Student: The target is the regulatory protein RecX: MTESTSRRPAYARLLDRAVRILAVRDHSEQELRRKLAAPIMGKNGPEEIDATAEDYERVIAWCHEHGYLDDSRFVARFIASRSRKGYGPARIRQELNQKGISREATEKAMRECDIDWCALARDQATRKYGEPLPTVFSEKVKIQRFLLYRGYLMEDIQEIWRNFAD

The starting nanobody, numbered sequentially along its chain, is: QVQLVESGGGLVQPGGSLRLSCAASGSISGFALVGWYRQAPGEQRESVASMLPEDITDYADSVKGRFTISRDNAKNTVALQMNSLKPEDTAVYYCHALELRRGDRYHYWGQGTQVTVSS

Predicted starting complex, target first:
């Protein structure tokens, strides 16, 4: 059995990796676990880390102890950040699921955020298609498809033309 | 907020040694990373040596075996012992610290100290 001899011990190598990953941005626990488990690209191709399951759990526990991981904080900030980048709630839910956040935790965070999804959808549409928004049917369909792709819900999309009600 | 001030730079002949010191205005014991970067004229700033939690160290390949990073948490200082200096080591050396706090990332940089290795 051949193992890496370039660094000892394996826990120290994993902690090093975890700190450097978290230095770039906040992560969910599962997102960090996946990155830590990924093979390292060495000069001769992919290289396995010789860490045990206990080593991974020790690093994760250390990150939680020092406040470097907190899924509730991650989710709340992720929703805020993605909404500012013009993504709607359906897209954000999908992305959070891919990062290992439970449906329950996601929906709790969505209920607690105070985001006007219709206003954001309108802002995205006006940035791409101009003001005032087109009202011709073919153009409205085009805008709706764009916003659906961004992850907005049709119930919000349908309301972006109602700004002129008296 | 933490301020970092470097000292110990200067002119030295090839093969010589220098010890850089970085004084922090506050505690560095809880920082996720402390270290040294350098920037030569016309080059990008590059990592030279880093110290992570539990005194885990990491070095650029070009300095391994010649440079040693250390820290003294009681004195809030980080040092870089540079031995067997080469002209290629000529650069401005910057102290760096990274604080990770509640998902926020705080990078602290010193103003730099010049190291010149020349005959």

Tutor: All the structures and binding outcomes here are computational predictions, and none has been measured.

Student: The first variant makes Leu52Asn and Asp58Lys in the binder's CDR2. Leu52 rests on target Asp16 and Val19, while Asp58 forms a salt bridge with target Arg20 but lies near Asp16. What happens?

Tutor: By the model, it is much less likely to bind than the starting design, which remains the reference. No reliable pose emerges. Asparagine probably covers Val19 poorly, and lysine could repel Arg20.

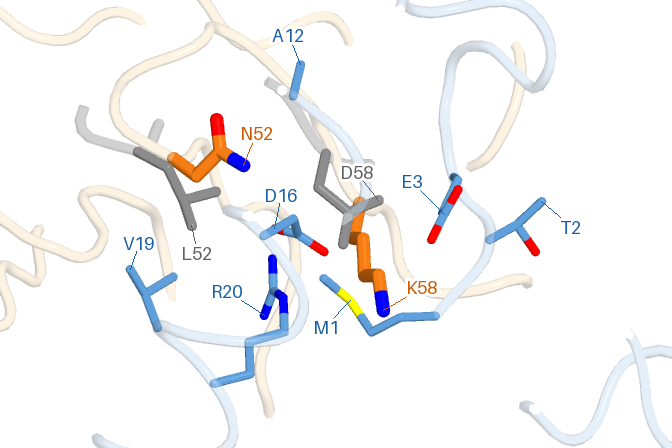
Asp58Lys and Leu52Asn near target Asp16, Val19 and Arg20, with old side chains gray, new ones orange and target residues blue. Each close-up shows one of several predicted models, with close polar atoms joined by dashes; the text counts only contacts that most of the models share.

Student: What about Leu100Met and Arg105Ile in CDR3? Leu100 touches target Leu22 and Tyr68. Arg105 lies against target Ala23, Val24 and Arg25, hydrogen bonding to Val24's backbone.

Tutor: The model rates this more likely to bind, so it becomes the reference. Met100 keeps leucine's partners, and Ile105 touches Ala23 and Arg25 without the hydrogen bond. Flexible methionine may fit better, or removing a positive charge beside Arg25 may help.

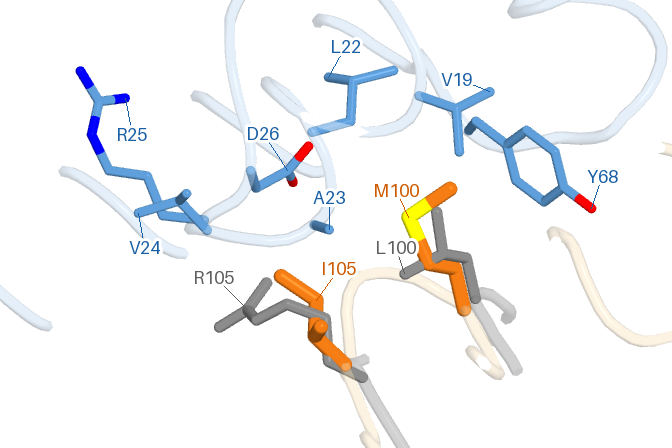
Arg105Ile and Leu100Met with target Leu22, Ala23, Arg25 and Tyr68.

Student: Next come Leu52Ile and Ile56Val in CDR2. In this reference, Leu52 covers target Leu15, Asp16 and Val19, and Ile56 meets target Ala12.

Tutor: Binding is predicted to be less likely, and the placement is uncertain. Both edits stay hydrophobic, so shape may matter: isoleucine branches closer to the backbone than leucine, and valine shortens the reach toward Ala12.

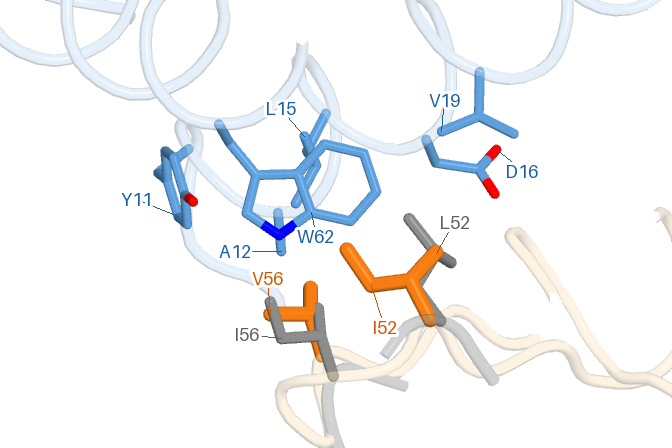
Leu52Ile and Ile56Val beside target Ala12, Leu15, Asp16 and Val19.

Student: And Leu33Phe in CDR1 with Pro53Gly in CDR2? Leu33 sits on target Val19, and Pro53 on target Trp62.

Tutor: The modelled chance of binding falls sharply, with no dependable pose. Phenylalanine may crowd the helix carrying Val19, while glycine gives up proline's ring and could loosen the loop.

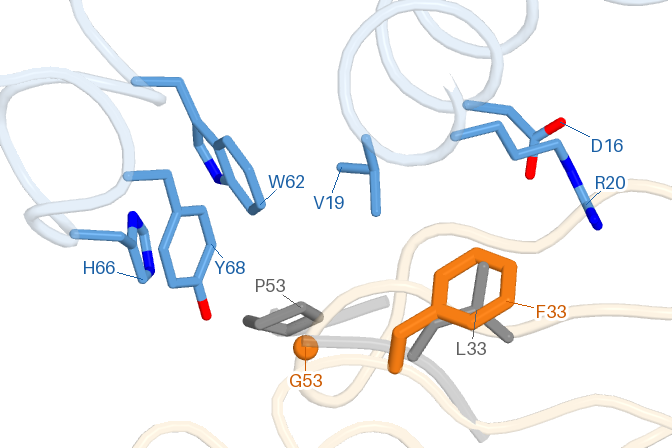
Leu33Phe and Pro53Gly overlaid on the reference pose, near target Val19 and Trp62.

Student: In CDR3, Met100 contacts target Leu22 and Tyr68, and Asp104 pairs with target Arg77. How do Met100His and Asp104Thr fare?

Tutor: They leave the design far less likely to bind, by the model, which cannot place it confidently. Histidine brings polarity to a hydrophobic patch, and threonine cannot form a salt bridge. Either could be responsible.

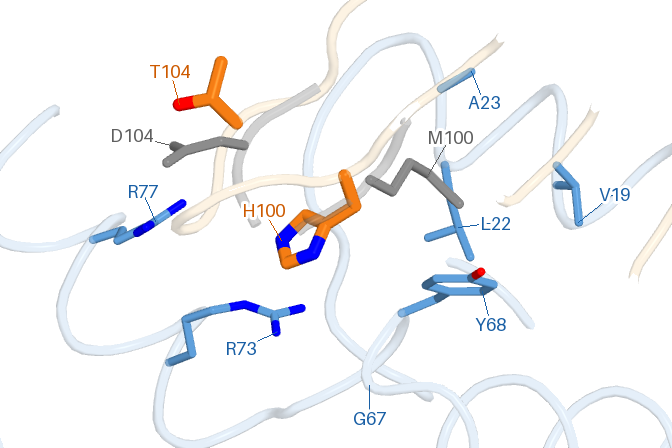
Met100His and Asp104Thr overlaid on the reference pose, with target Leu22, Tyr68 and Arg77.

Student: Suppose we make Glu54Gln and Asp104Asn. CDR2's Glu54 hydrogen bonds to target Trp62, and Asp104 has that salt bridge to Arg77.

Tutor: Predicted binding becomes much less likely, and no convincing complex forms. Amides keep roughly the size of these acids, which suggests that negative charge matters at one or both positions.

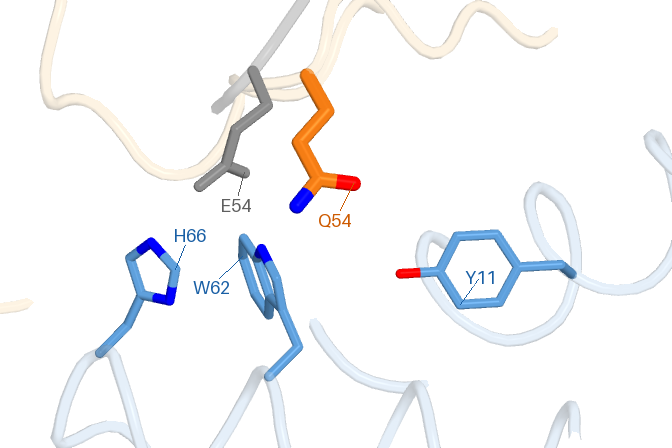
Glu54Gln near target Tyr11, Trp62 and His66.

Student: What of Leu33Asp with Gly103Phe? Leu33 touches target Val19, and in CDR3 the backbone of Gly103 hydrogen bonds to target Arg77.

Tutor: This pair is far less likely to bind in the model, and its pose is unresolved. Aspartate suits a nonpolar contact poorly, and phenylalanine may disturb a backbone shape that glycine allows.

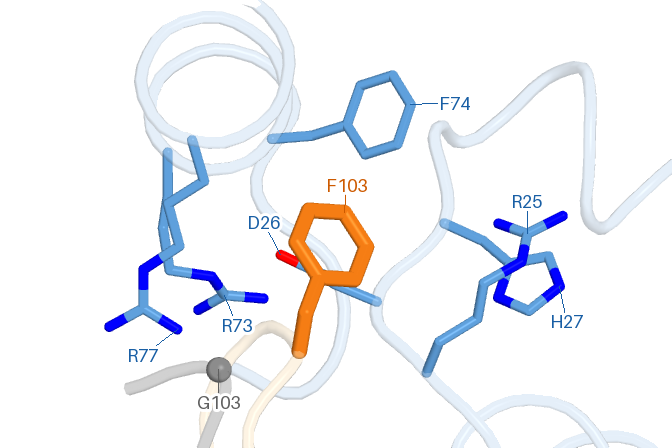
Gly103Phe overlaid on the reference pose, near target Asp26, Arg73 and Arg77.

Student: Another variant combines Asp58Ser and Gly103Ile. Asp58 now forms a salt bridge with target Arg8, still close to Asp16, and Gly103 offers its backbone to Arg77.

Tutor: The prediction makes it less likely to bind, with no trustworthy pose. Serine removes both an attraction and a repulsion, so its effect is unclear. Branched isoleucine may strain the loop at Arg77.

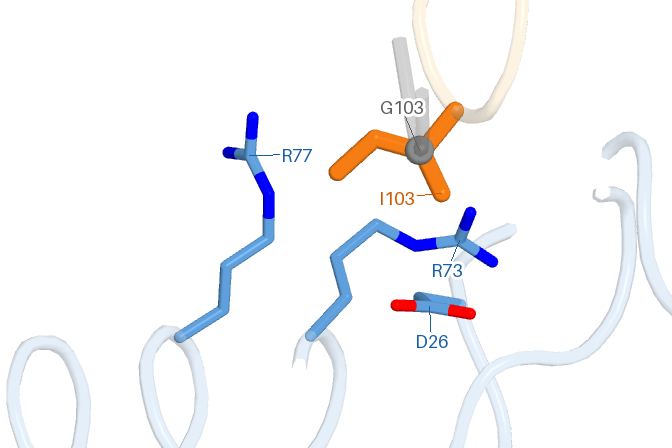
Gly103Ile beside target Asp26, Arg73 and Arg77.

Student: How about Glu54Trp and Ile105Val? Glu54 bonds to target Trp62, and Ile105 leans on target Ala23 and Arg25.

Tutor: The computed likelihood of binding drops steeply, and the binder finds no settled position. Tryptophan replaces a hydrogen bond acceptor with a bulky ring, while valine may cover less of Ala23 and Arg25.

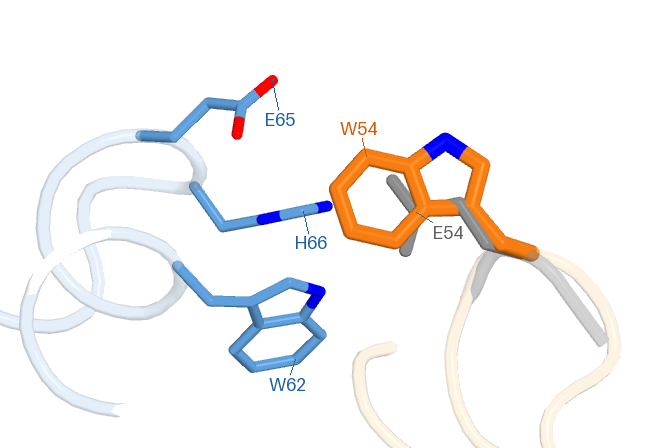
Glu54Trp overlaid on the reference pose, near target Trp62, Glu65 and His66.

Student: Now take Asp58Tyr and Leu98Ile. Asp58 sits by target Arg8 and Asp16, and CDR3's Leu98 touches target Ala23.

Tutor: By the model, this is much more likely to bind, and it takes over as the reference. Tyr58 lies against target Arg13 and Asp16 and hydrogen bonds to Arg13. Ile98 still touches Ala23, and the binder's framework Tyr37 now meets target Arg20. Swapping a repelled charge for a broad ring plausibly helps, though Ile98 may contribute too.

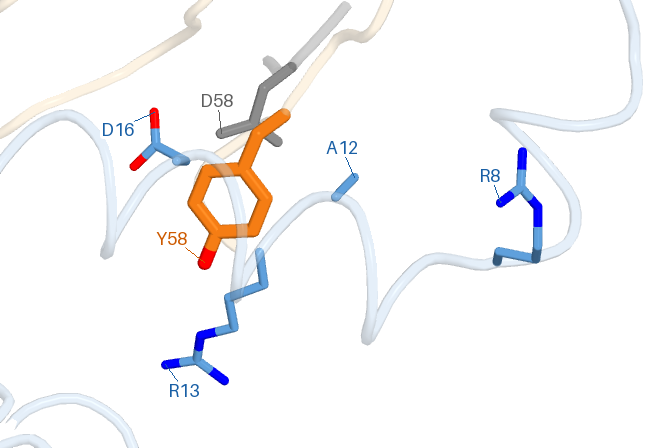
Asp58Tyr with target Arg8, Ala12, Arg13 and Asp16.

Student: Then Glu54Asp and Tyr106Trp? Glu54 hydrogen bonds to target Trp62, while Tyr106 in CDR3 has no consistent target partner.

Tutor: Binding is predicted to be more likely, and both edits join the reference. Asp54 hydrogen bonds to target His66 as well as Trp62, so the shorter acid may be better placed. Trp106 makes no lasting contact either, leaving any contribution from it unexplained.

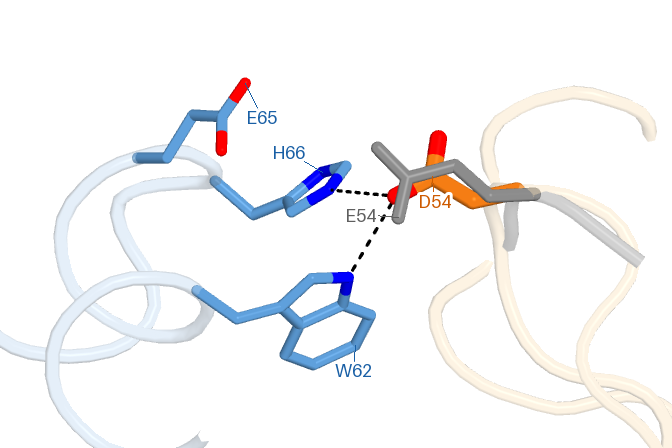
Glu54Asp beside target Trp62, Glu65 and His66.

Student: What do Leu33Ile and Tyr58Asp do? Leu33 now contacts target Val19 and Arg20, and Tyr58 covers target Arg13 and Asp16.

Tutor: They make binding far less likely, by the model. Ile33 keeps leucine's partners. Asp58 forms salt bridges with target Arg8 and Arg20 but again approaches Asp16. Hydrogen bonds from binder Ser47 to Arg20 and binder Asp54 to His66 disappear. Salt bridges may not make up for the lost ring and renewed repulsion, although Ile33 cannot be cleared.

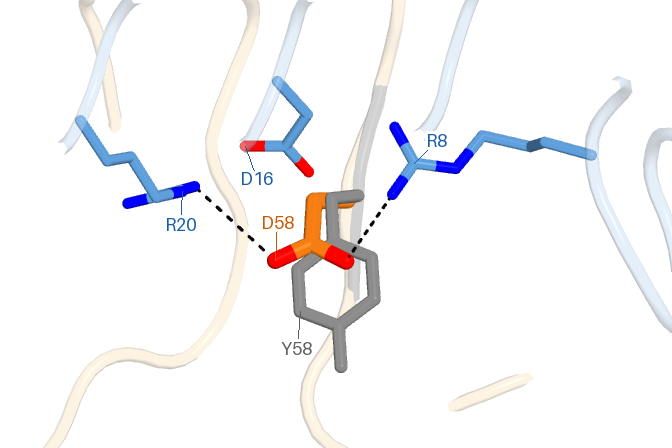
Tyr58Asp near target Arg8, Asp16 and Arg20, with the old binder overlaid on the new pose.

Student: Consider Leu33Asp with Leu52Asn. Leu33 lies on target Val19 and Arg20, and Leu52 on target Leu15, Asp16 and Val19.

Tutor: The model finds this much less likely to bind and offers no reliable pose. Both leucines cover Val19, so making them polar probably dismantles a shared hydrophobic contact.

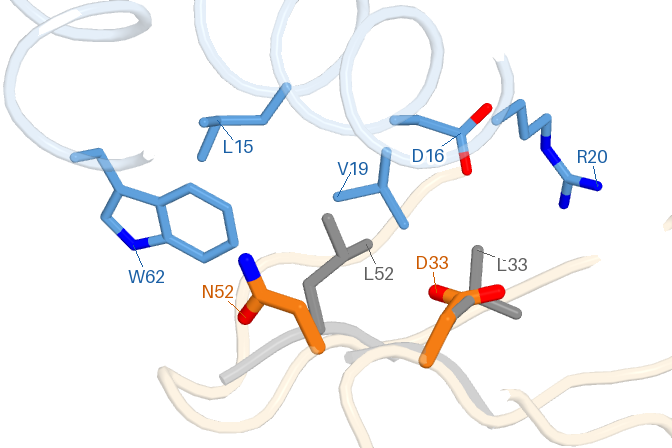
Leu33Asp and Leu52Asn overlaid on the reference pose, around target Leu15, Asp16, Val19 and Arg20.

Student: And Leu33Gln with Ile56Leu? Leu33 has those same partners, while Ile56 touches target Ala12 and Leu15.

Tutor: Predicted binding is far less likely here too, with the arrangement uncertain. Glutamine may be too polar for Val19, and leucine's different branching may fit Ala12 and Leu15 poorly.

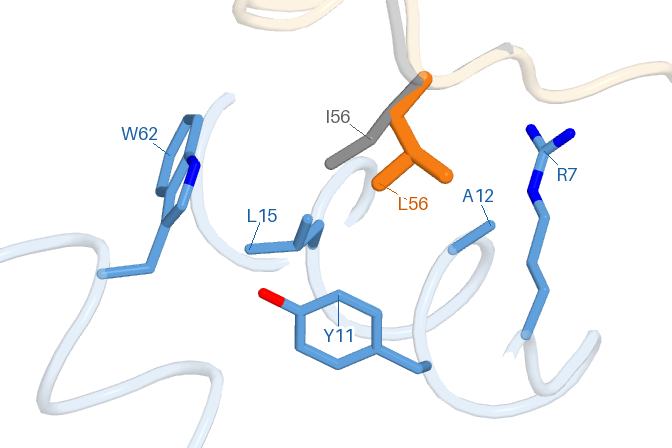
Ile56Leu overlaid on the reference pose, beside target Ala12 and Leu15.

Student: In CDR2, Ser50 hydrogen bonds to target Asp16 and Arg20, and Tyr58 rests on target Arg13 and Asp16. What follows from Ser50Glu and Tyr58His?

Tutor: The design becomes much less likely to bind, by the model. Glu50 gains a salt bridge with Arg20, but His58 only grazes target Arg8. Arg20 also loses its contact with binder Leu33 and its hydrogen bonds to binder Tyr37 and Ser47. The longer glutamate may disrupt that network, while histidine seems unable to replace tyrosine's coverage.

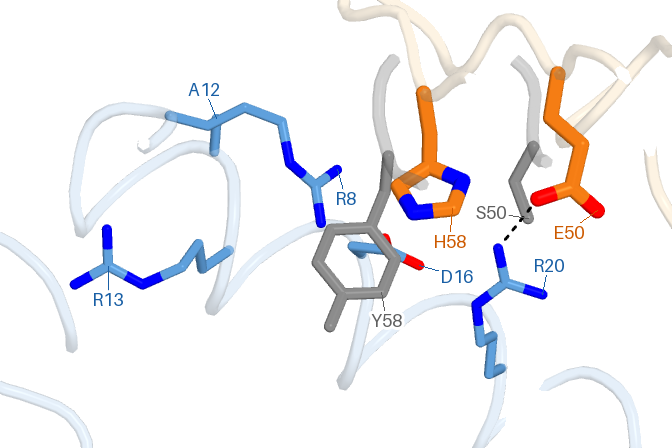
Tyr58His and Ser50Glu with target Arg8, Arg13, Asp16 and Arg20.

Student: What about Met100Tyr and His107Trp in CDR3? Met100 nestles against target Leu22, Ala23 and Tyr68, and His107 hydrogen bonds to Ala23's backbone.

Tutor: The modelled prospect of binding is far lower, without a credible pose. A rigid ring may not fit where methionine bends, and tryptophan may be too large to preserve the backbone bond.

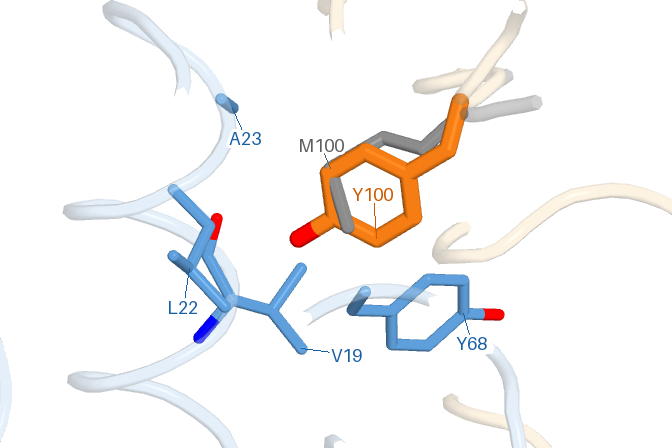
Met100Tyr overlaid on the reference pose, near target Leu22, Ala23 and Tyr68.

Student: And Thr57Arg with Ile98Tyr? CDR2's Thr57 just brushes target Arg7 and Ala12, and Ile98 sits on target Ala23.

Tutor: This variant is predicted to be much less likely to bind, and its placement is unclear. Arginine could repel Arg7, and tyrosine may be too bulky against Ala23.

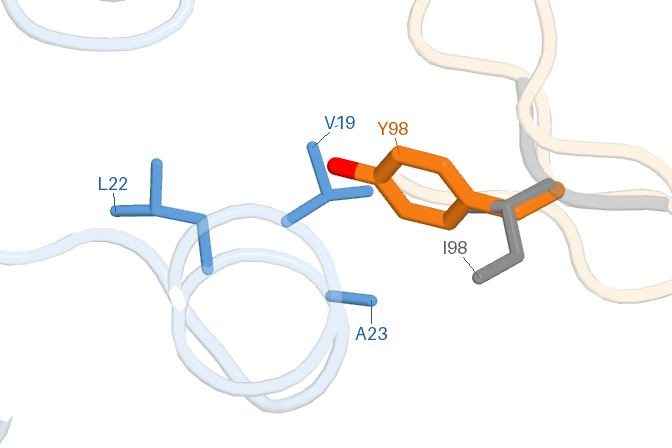
Ile98Tyr overlaid on the reference pose, beside target Val19, Leu22 and Ala23.

Student: Which design is best overall?

Tutor: The reference carrying Glu54Asp, Asp58Tyr, Leu98Ile, Leu100Met, Arg105Ile and Tyr106Trp. By the model, it has a confident interface and is far more likely to bind than the starting design. Its sequence is: QVQLVESGGGLVQPGGSLRLSCAASGSISGFALVGWYRQAPGEQRESVASMLPDDITYYADSVKGRFTISRDNAKNTVALQMNSLKPEDTAVYYCHAIEMRRGDIWHYWGQGTQVTVSS

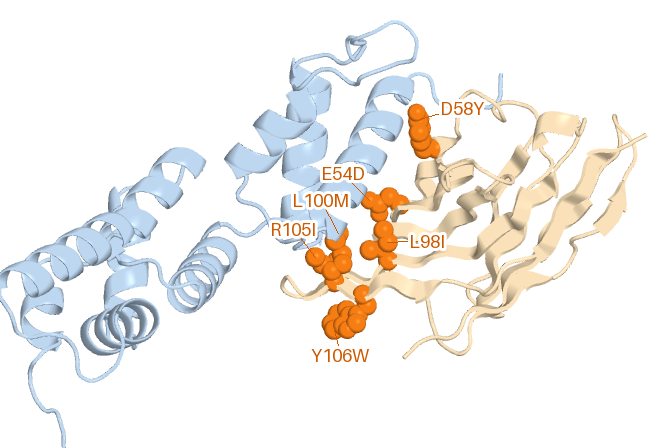
The final complex, with the target pale blue, the binder pale orange and side chains that differ from the start as orange spheres.

Student: So what does RecX want from a binder?

Tutor: Since the edits come in pairs, individual preferences are inferences. The predictions favor closely fitted nonpolar side chains along the target helix from Ala12 to Ala23: binder Leu33 and Leu52 around Val19, Ile56 on Ala12 and Leu15, Ile98 and Ile105 at Ala23, and flexible Met100 between Leu22 and Tyr68. Binder Pro53 adds packing against target Trp62 and His66.

They also favor tyrosine at binder position 58, across target Arg13 and Asp16, and a small hydroxyl at 50, joining binder Tyr37 and Ser47 around target Arg20. Short acids suit 54, facing target Trp62 and His66, and 104, facing target Arg77. Binder Gly103 and His107 supply hydrogen bonds involving backbone atoms.

The predictions argue against polar residues at binder positions 33 and 52, aromatic rings at 33, 98 and 100, bulk at 103, and neutralizing the acids at 54 and 104 together. Even conservative swaps at 52 and 56 look risky, as does gaining a salt bridge at the expense of the surrounding packing and hydrogen bonds.